Biochemist: We start with a nanobody designed against ATP synthase F1 subunit epsilon.

Target: MLVNIINLEKIIYSDETDEAVLPGREGQLTILPHHAPLITLLKKGKIKLRKKGEERLFEIDEGILEVNPKEVNILVTLPANAAH

Starting nanobody: QVQLVESGGALVQPGGSLRLSCAASGFTSSVSSMRWYRQAPGKEREWVAGILTAIGKTSYEDSVKGRFTISRDDARNTVYLQMNSLKPEDTAVYYCAKVEFRRGRRPVEYWGQGTQVTVSS

Predicted complex (target, then binder):
């Protein structure tokens, strides 16, 4: 599934991704290919992406998750002094 | 089809104020990040401020914090940059930018043509 992450400054990730784990406002969300359409708010926490066994972590302050049939869009703000 | 049009750039004295506008049209995405950048002569374009329009969250480059405020008018699809306490180093062409999310493809950034802000005594 195509996963796009953008912040207030730039596009920080755009790639084919096997799994996304996100801090939803009502609890942790796991998005896999063919997940039903969804729009929800994200709270402070970490986004974990997995691609072919490799994991990436993005620390966020808050955001919005939009799951569409062909792509997943994640709009975030980053914590102050975030390294990644 | 998609358009970003900046306006409001002018010549002002140090300590003055300006309000820039960025009108967006033709975009299909319901969630968006809108941003202001600036480019001074001979320098690289730098990010100034951004807003996540759906939740109203804003962020600013350190050098403009407390002086610049980004805001939105969803009814007009317009984003503003209120610039107060302007300094000569704020002199630049100011650009509005927006990310367009595309079905099954990587997102694309669209840019306006820019508006000139000159801060000079």
């Amino acid at each position: 599934m195509l996963v796009n992450i953008i912040n207030l400054e730039k596009i920080i990730y755009s790639d084919e991704t096997d799994e996304a784990v996100l801090p939803g406002r009502e609890g942790q969300l796991t998005i896999l290919p063919h997940h039903a359409p969804l729009i929800t708010l994200l709270k402070k926490g970490k986004i974990k992406l997995r691609k072919k066994g490799e994991e990436r972590l993005f620390e966020i302050d808050e955001g919005i998750l939009e799951v569409n049939p062909k792509e997943v869009n994640i709009l975030v703000t980053l914590p102050a002094n975030a390294a990644h | 089809q998609v358009q970003l049009v900046e306006s409001g750039g002018a010549l002002v004295q140090p300590g003055g104020s300006l309000r820039l506008s960025c009108a967006a049209s033709g975009f299909t995405s319901s969630v968006s990040s809108m941003r202001w950048y600036r480019q001074a002569p001979g320098k690289e374009r730098e990010w100034v401020a951004g807003i996540l329009t759906a939740i109203g969250k804003t962020s600013y480059e350190d050098s403009v914090k407390g002086r610049f405020t980004i805001s939105r008018d969803d009814a007009r699809n317009t984003v503003y940059l209120q610039m107060n306490s302007l300094k000569p180093e704020d002199t630049a062409v100011y650009y509005c930018a927006k990310v367009e999310f595309r079905r099954g493809r990587r997102p694309v950034e669209y840019w306006g043509q820019g508006t000139q802000v000159t801060v000079s005594s």

How does it sit?

Structural biologist: Every structure and binding effect here is computed, not measured. Numbering runs sequentially along each chain, without an antibody scheme.

The nanobody's Ser33 and Arg35 in CDR1, with framework Tyr37 and Trp47, hydrogen-bond to the backbone of a target loop, Asn7 to Glu9. In CDR2, Leu52 rests against target Leu8 and Leu75 to Thr77, while Lys57 pairs with target Asp61 and Glu62. CDR3 lies across target strands around Ile6 and Asn73. This design is our first reference, the best so far, on which each round builds.

Biochemist: Would Arg35Leu + Phe101Leu make the binder better?

Structural biologist: Probably not; predicted binding is far worse. Arg35 normally bonds to the target loop's backbone, and Phe101 in CDR3 covers target Ile6, Asn73 and Leu75. A leucine side chain cannot make hydrogen bonds, but the variant has no reliable placement, and this round cannot apportion blame.

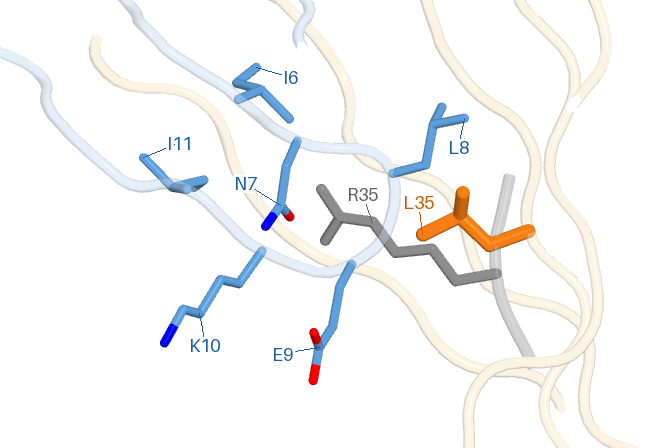
Arg35Leu beside target Ile6 to Ile11, with the old side chain gray, the new one orange and target residues blue. Each close-up shows one of several predicted models, with close polar atoms joined by dashes; the text follows the consensus of the predictions, so the two can differ.

Biochemist: Which direction does binding move with Gly104Tyr?

Structural biologist: Downward, in the prediction. Gly104 in CDR3 bonds through its backbone to target Glu71. The tyrosine's contacts are uncertain, but glycine allows backbone angles that other residues resist, which this loop may need.

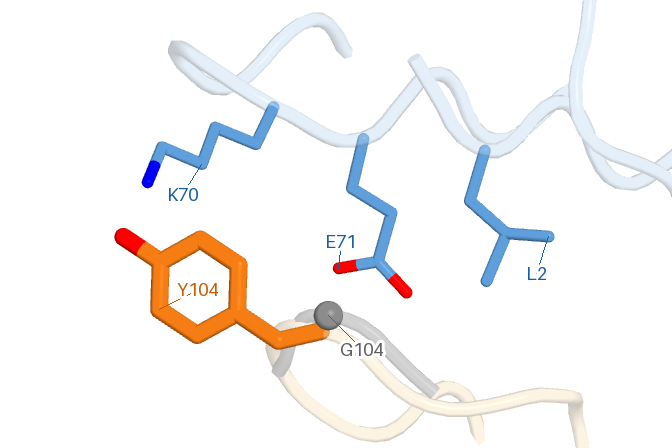
Gly104Tyr with target Leu2, Lys70 and Glu71.

Biochemist: Choose one label for Arg106Tyr: beneficial, detrimental, or neutral.

Structural biologist: Detrimental, as modelled. Arg106 in CDR3 touches target Ser14 and hydrogen-bonds to its backbone. Losing that bond might matter in this design, although the variant's position is too uncertain to tell.

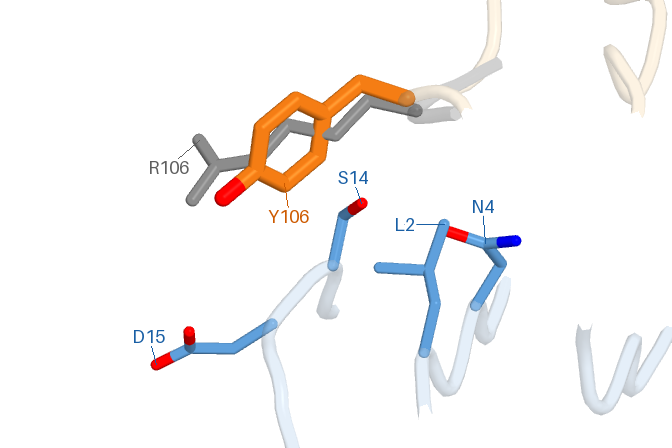
Arg106Tyr near target Leu2, Asn4, Ser14 and Asp15.

Biochemist: Is binding worse or better with Phe101Leu alone?

Structural biologist: Neither; it is predicted to be about the same. Leucine keeps target Asn73 but gives up Ile6 and Leu75, while the nanobody's Arg103 gains salt bridges to target Glu66 and Glu71, perhaps compensating. This points to Arg35Leu as the likely trouble in the earlier pair.

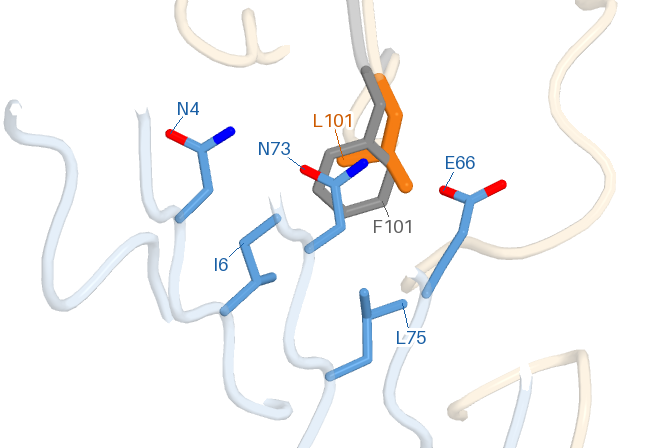
Phe101Leu among target Ile6, Glu66, Asn73 and Leu75.

Biochemist: Before I put Ser59His on the order sheet, does it hurt binding?

Structural biologist: No, it's essentially neutral in the prediction. Ser59 in CDR2 touches target Leu8, and histidine also reaches Thr77. That extra contact apparently adds little, so the start remains the reference.

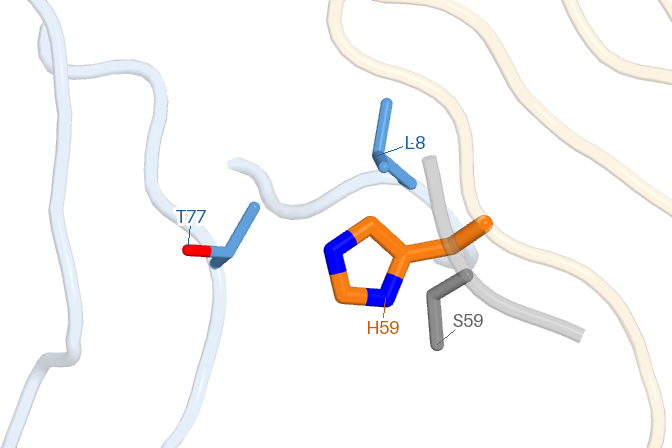
Ser59His beside target Leu8 and Thr77.

Biochemist: Would Val108Pro improve the binder?

Structural biologist: Probably not; it looks far worse in the model. Val108 in CDR3 has no lasting target contact, and the variant cannot be placed reliably, so contacts don't explain this. Proline restricts the backbone and removes an amide hydrogen, which might distort the loop.

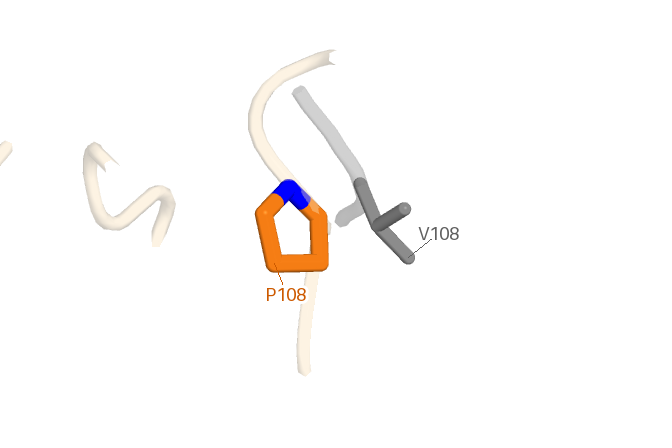
Val108Pro, with no target residue close enough to draw.

Biochemist: Which way does binding move with Ser59Arg?

Structural biologist: Upward, by a large predicted margin. Arginine keeps serine's contact with target Leu8 and adds a salt bridge to Asp61 and a hydrogen bond to the Leu78 backbone. Its length and positive charge plausibly engage partners that serine and histidine miss. This becomes the reference.

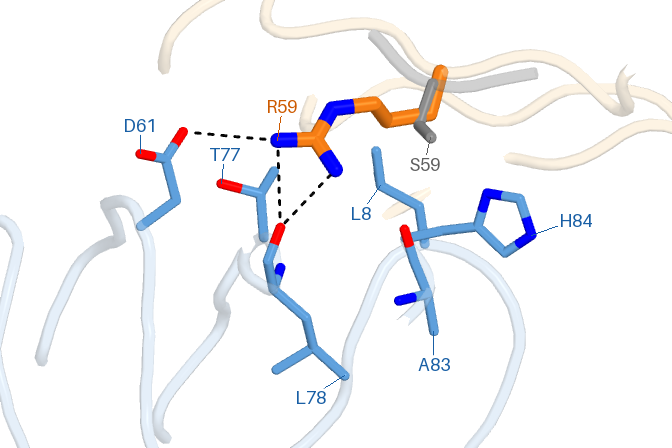
Ser59Arg with target Leu8, Asp61, Thr77, Leu78 and His84.

Biochemist: On that reference, is Arg106Tyr beneficial, detrimental, or neutral?

Structural biologist: Neutral, as computed, so it isn't kept. Here Arg106 only rests against target Ser14, and tyrosine does likewise. There is no backbone bond to lose this time, which may explain why the same edit fares differently in the two backgrounds.

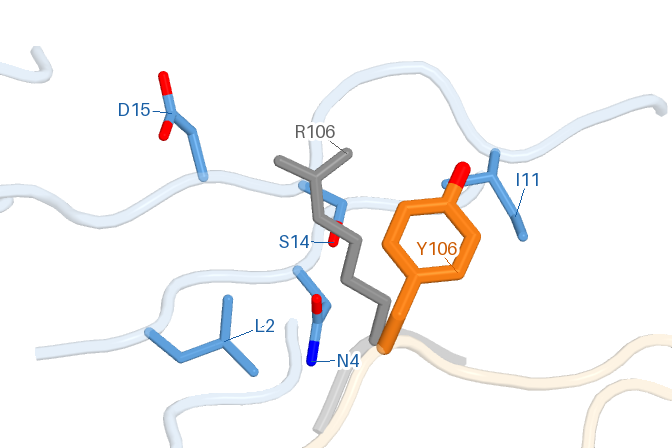
Arg106Tyr beside target Leu2, Ile11 and Ser14.

Biochemist: Is binding worse or better with Arg59Ser + Phe101Tyr?

Structural biologist: Far worse, by prediction, with no dependable bound arrangement. The nanobody loses the arginine that pairs with target Asp61, and adds a hydroxyl to the ring facing target Ile6, Asn73 and Leu75. Undoing Ser59Arg probably costs something; tyrosine's share can't be separated here.

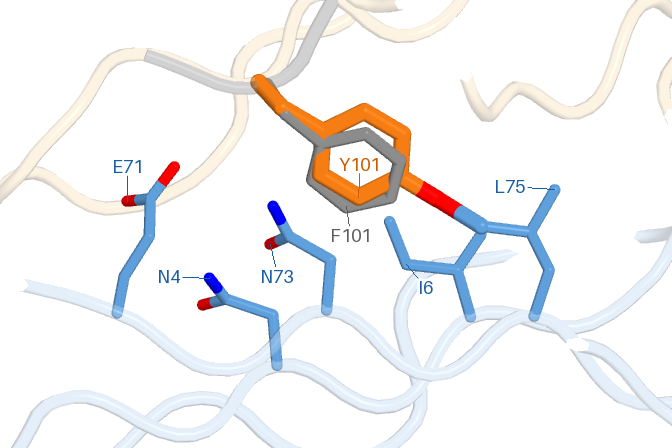
Phe101Tyr near target Ile6, Asn73 and Leu75.

Biochemist: Before I order Ile51Val + Pro107Gln, does that hurt binding?

Structural biologist: Yes, predicted binding suffers badly. Ile51 in CDR2 only grazes target Leu8, whereas Pro107 in CDR3 sits against target Asn4 and Ile11. Proline may brace its loop and isoleucine may support the fold, but the new contacts are unresolved, and either edit could be responsible.

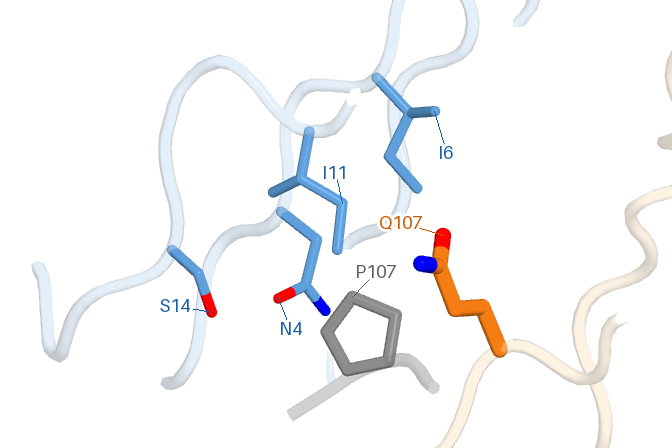
Pro107Gln with target Asn4, Ile6, Ile11 and Ser14.

Biochemist: Would Arg35Met make the binder better?

Structural biologist: Probably not; it is modelled as worse. Methionine still lies against target Leu8 and Glu9, but loses the Lys10 contact and arginine's hydrogen bonds to the Asn7 and Glu9 backbone. That suggests the loop needs hydrogen-bond donors as well as something to lean on.

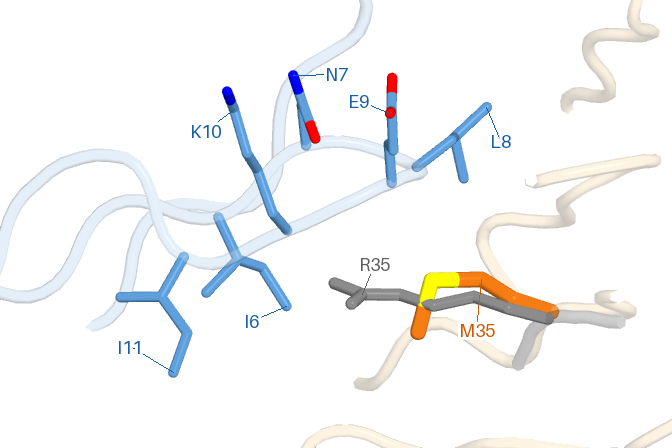
Arg35Met alongside target Asn7, Leu8, Glu9 and Lys10.

Biochemist: Where does binding go with Arg35Gly + Arg106Leu?

Structural biologist: Steeply downward, in the prediction. Gly35 has no side chain to hold the target loop as arginine does, and Leu106 trades steady contact with target Ser14 for a faint brush against Leu2, Asn4 and Ser14. This fits the other losses of Arg35, though neither edit is isolated.

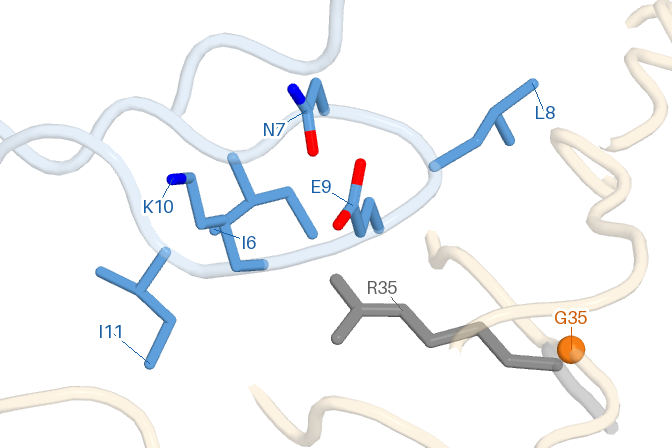
Arg35Gly opposite target Ile6 to Ile11.

Biochemist: Which label fits Ser33Glu: beneficial, detrimental, or neutral?

Structural biologist: Strongly detrimental, as predicted. In this reference, Ser33 lightly skims target Ile6, Asn7, Leu8 and Leu75. No trustworthy complex emerges with glutamate; a longer, charged side chain probably fits poorly between backbone and hydrophobic groups.

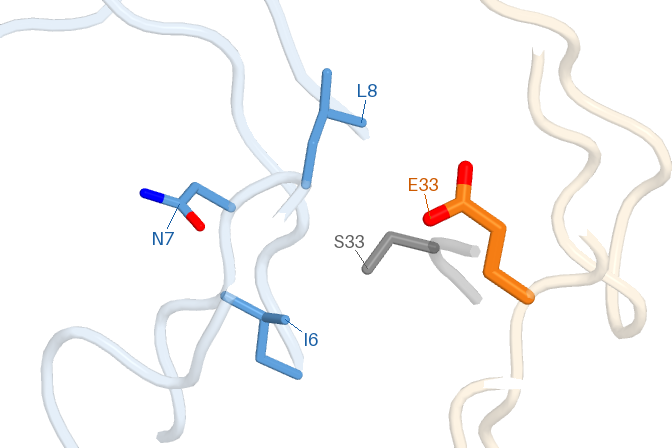
Ser33Glu next to target Ile6, Asn7 and Leu8.

Biochemist: Is binding worse or better with Phe101Val?

Structural biologist: Better, in the model. Valine keeps target Asn73 and lets go of Ile6 and Leu75. Elsewhere, the nanobody's Ile55, Val99 and Pro107 gain contacts with target Gly63, Ile11 and Ile6, respectively. A compact residue, smaller even than leucine, may let the loops settle closer. Phe101Val joins Ser59Arg in the reference.

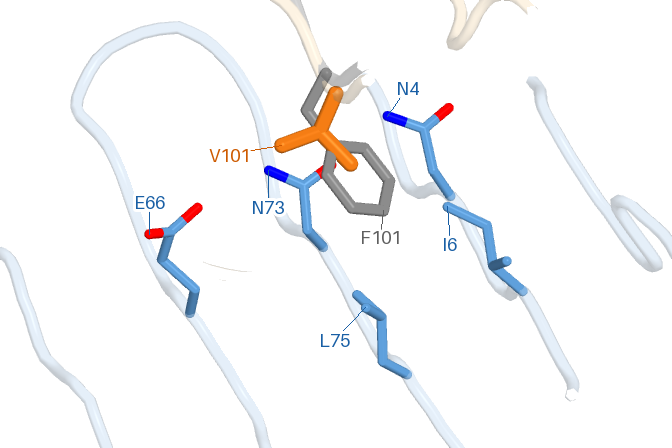
Phe101Val facing target Ile6, Asn73 and Leu75.

Biochemist: Before Val31Met goes on the order sheet, does it hurt binding?

Structural biologist: No, it's expected to be about neutral, and the reference stays. This CDR1 position keeps target Ile64 and swaps Leu75 for Glu66. The nanobody's Ala54 and Arg106 pick up target Ile64 and Leu2, but its Ser30 loses a hydrogen bond to target Glu66. The changes seem to cancel.

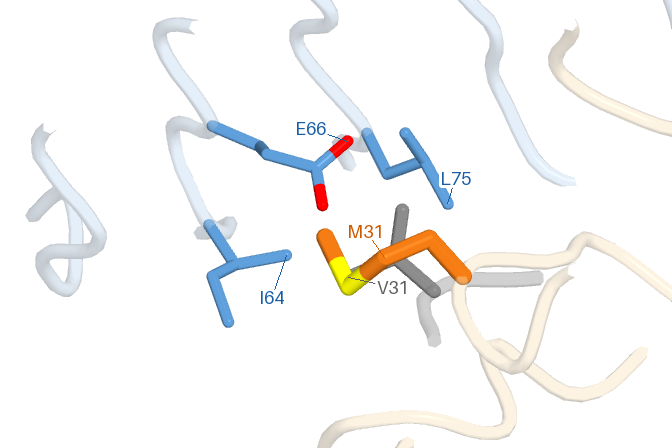
Val31Met with target Ile64, Glu66 and Leu75.

Biochemist: Would Val101Tyr make a better binder?

Structural biologist: Probably not; the prediction is far worse. Tyrosine reaches target Ile6 and Leu75 as well as Asn73, yet the nanobody's Leu52 loses target Val76 and Thr77, and its Ile55 loses target Gly63. The ring may prop CDR2 away, so a local gain can cost contact elsewhere.

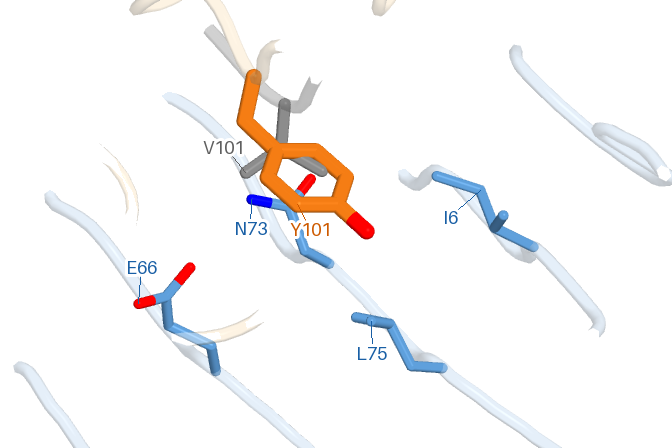
Val101Tyr among target Ile6, Glu66, Asn73 and Leu75.

Biochemist: Which direction does Leu52Arg take binding?

Structural biologist: Sharply downward, as computed. Arginine gains target Ile64 and a bond to the Val76 backbone, but loses leucine's contacts with Leu8 and Thr77. The nanobody's Ser33 also loses its bond to target Asn7. Burying a charge in this largely hydrophobic patch probably costs more than the new contacts return.

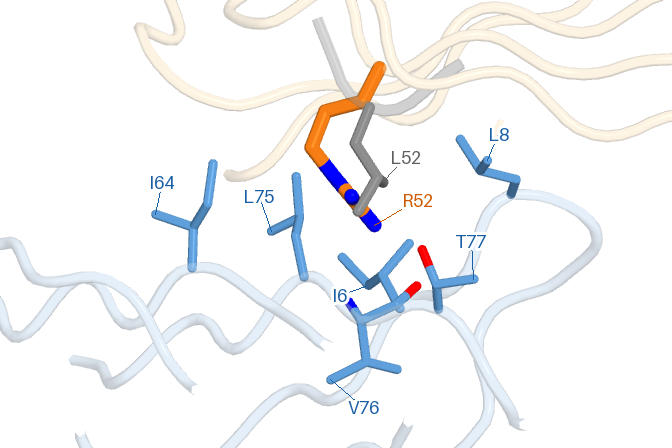
Leu52Arg amid target Leu8, Ile64, Leu75, Val76 and Thr77.

Biochemist: Choose a label for Val31Met + Lys57Ser: beneficial, detrimental, or neutral.

Structural biologist: Beneficial, by prediction, and both edits are kept. Met31 retains target Ile64 and Leu75 and adds Glu66. In CDR2, Ser57 replaces lysine's salt bridge to target Glu62 with a hydrogen bond. Since Val31Met alone looks neutral, Lys57Ser appears to make the difference, though it may need methionine alongside it.

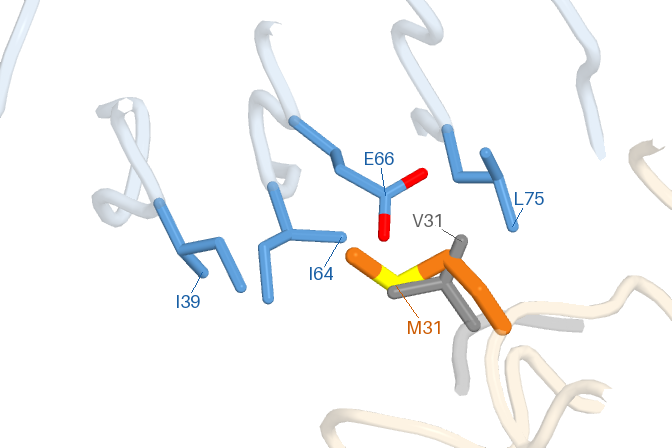
Val31Met near target Ile39, Ile64, Glu66 and Leu75.

Biochemist: Which design ranks highest overall?

Structural biologist: The one carrying Val31Met + Lys57Ser + Ser59Arg + Phe101Val. It is predicted to bind far better than the start, and its interface is modelled with confidence.

Final nanobody: QVQLVESGGALVQPGGSLRLSCAASGFTSSMSSMRWYRQAPGKEREWVAGILTAIGSTRYEDSVKGRFTISRDDARNTVYLQMNSLKPEDTAVYYCAKVEVRRGRRPVEYWGQGTQVTVSS

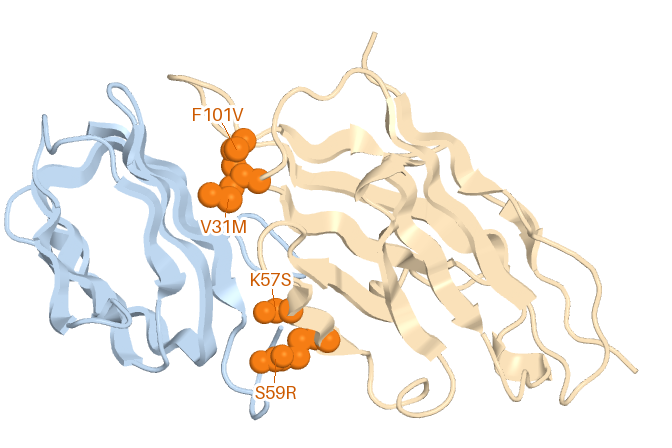
The whole final complex, with the target pale blue, the nanobody pale orange and side chains that differ from the start as orange spheres.

Biochemist: So what does this target want from a binder?

Structural biologist: The predictions favor polar anchors around a close-fitting hydrophobic center. On the nanobody, that means arginine at 35 to bond with the target loop's backbone, arginine at 59 to reach target Asp61, and leucine at 52 against target Leu8 and Leu75. They favor small side chains at 33 and 101, serine and valine respectively, and methionine at 31 when paired with serine at 57. In CDR3, they support keeping Gly104, Val108 and, less certainly, Pro107, while tolerance at 106 depends on the background.

They argue against removing the hydrogen-bond donors at 35, putting glutamate at 33 or arginine at 52, placing tyrosine at 101 or 104, or introducing proline at 108. Extra contact at one position seems worthwhile only when the rest of the interface stays seated.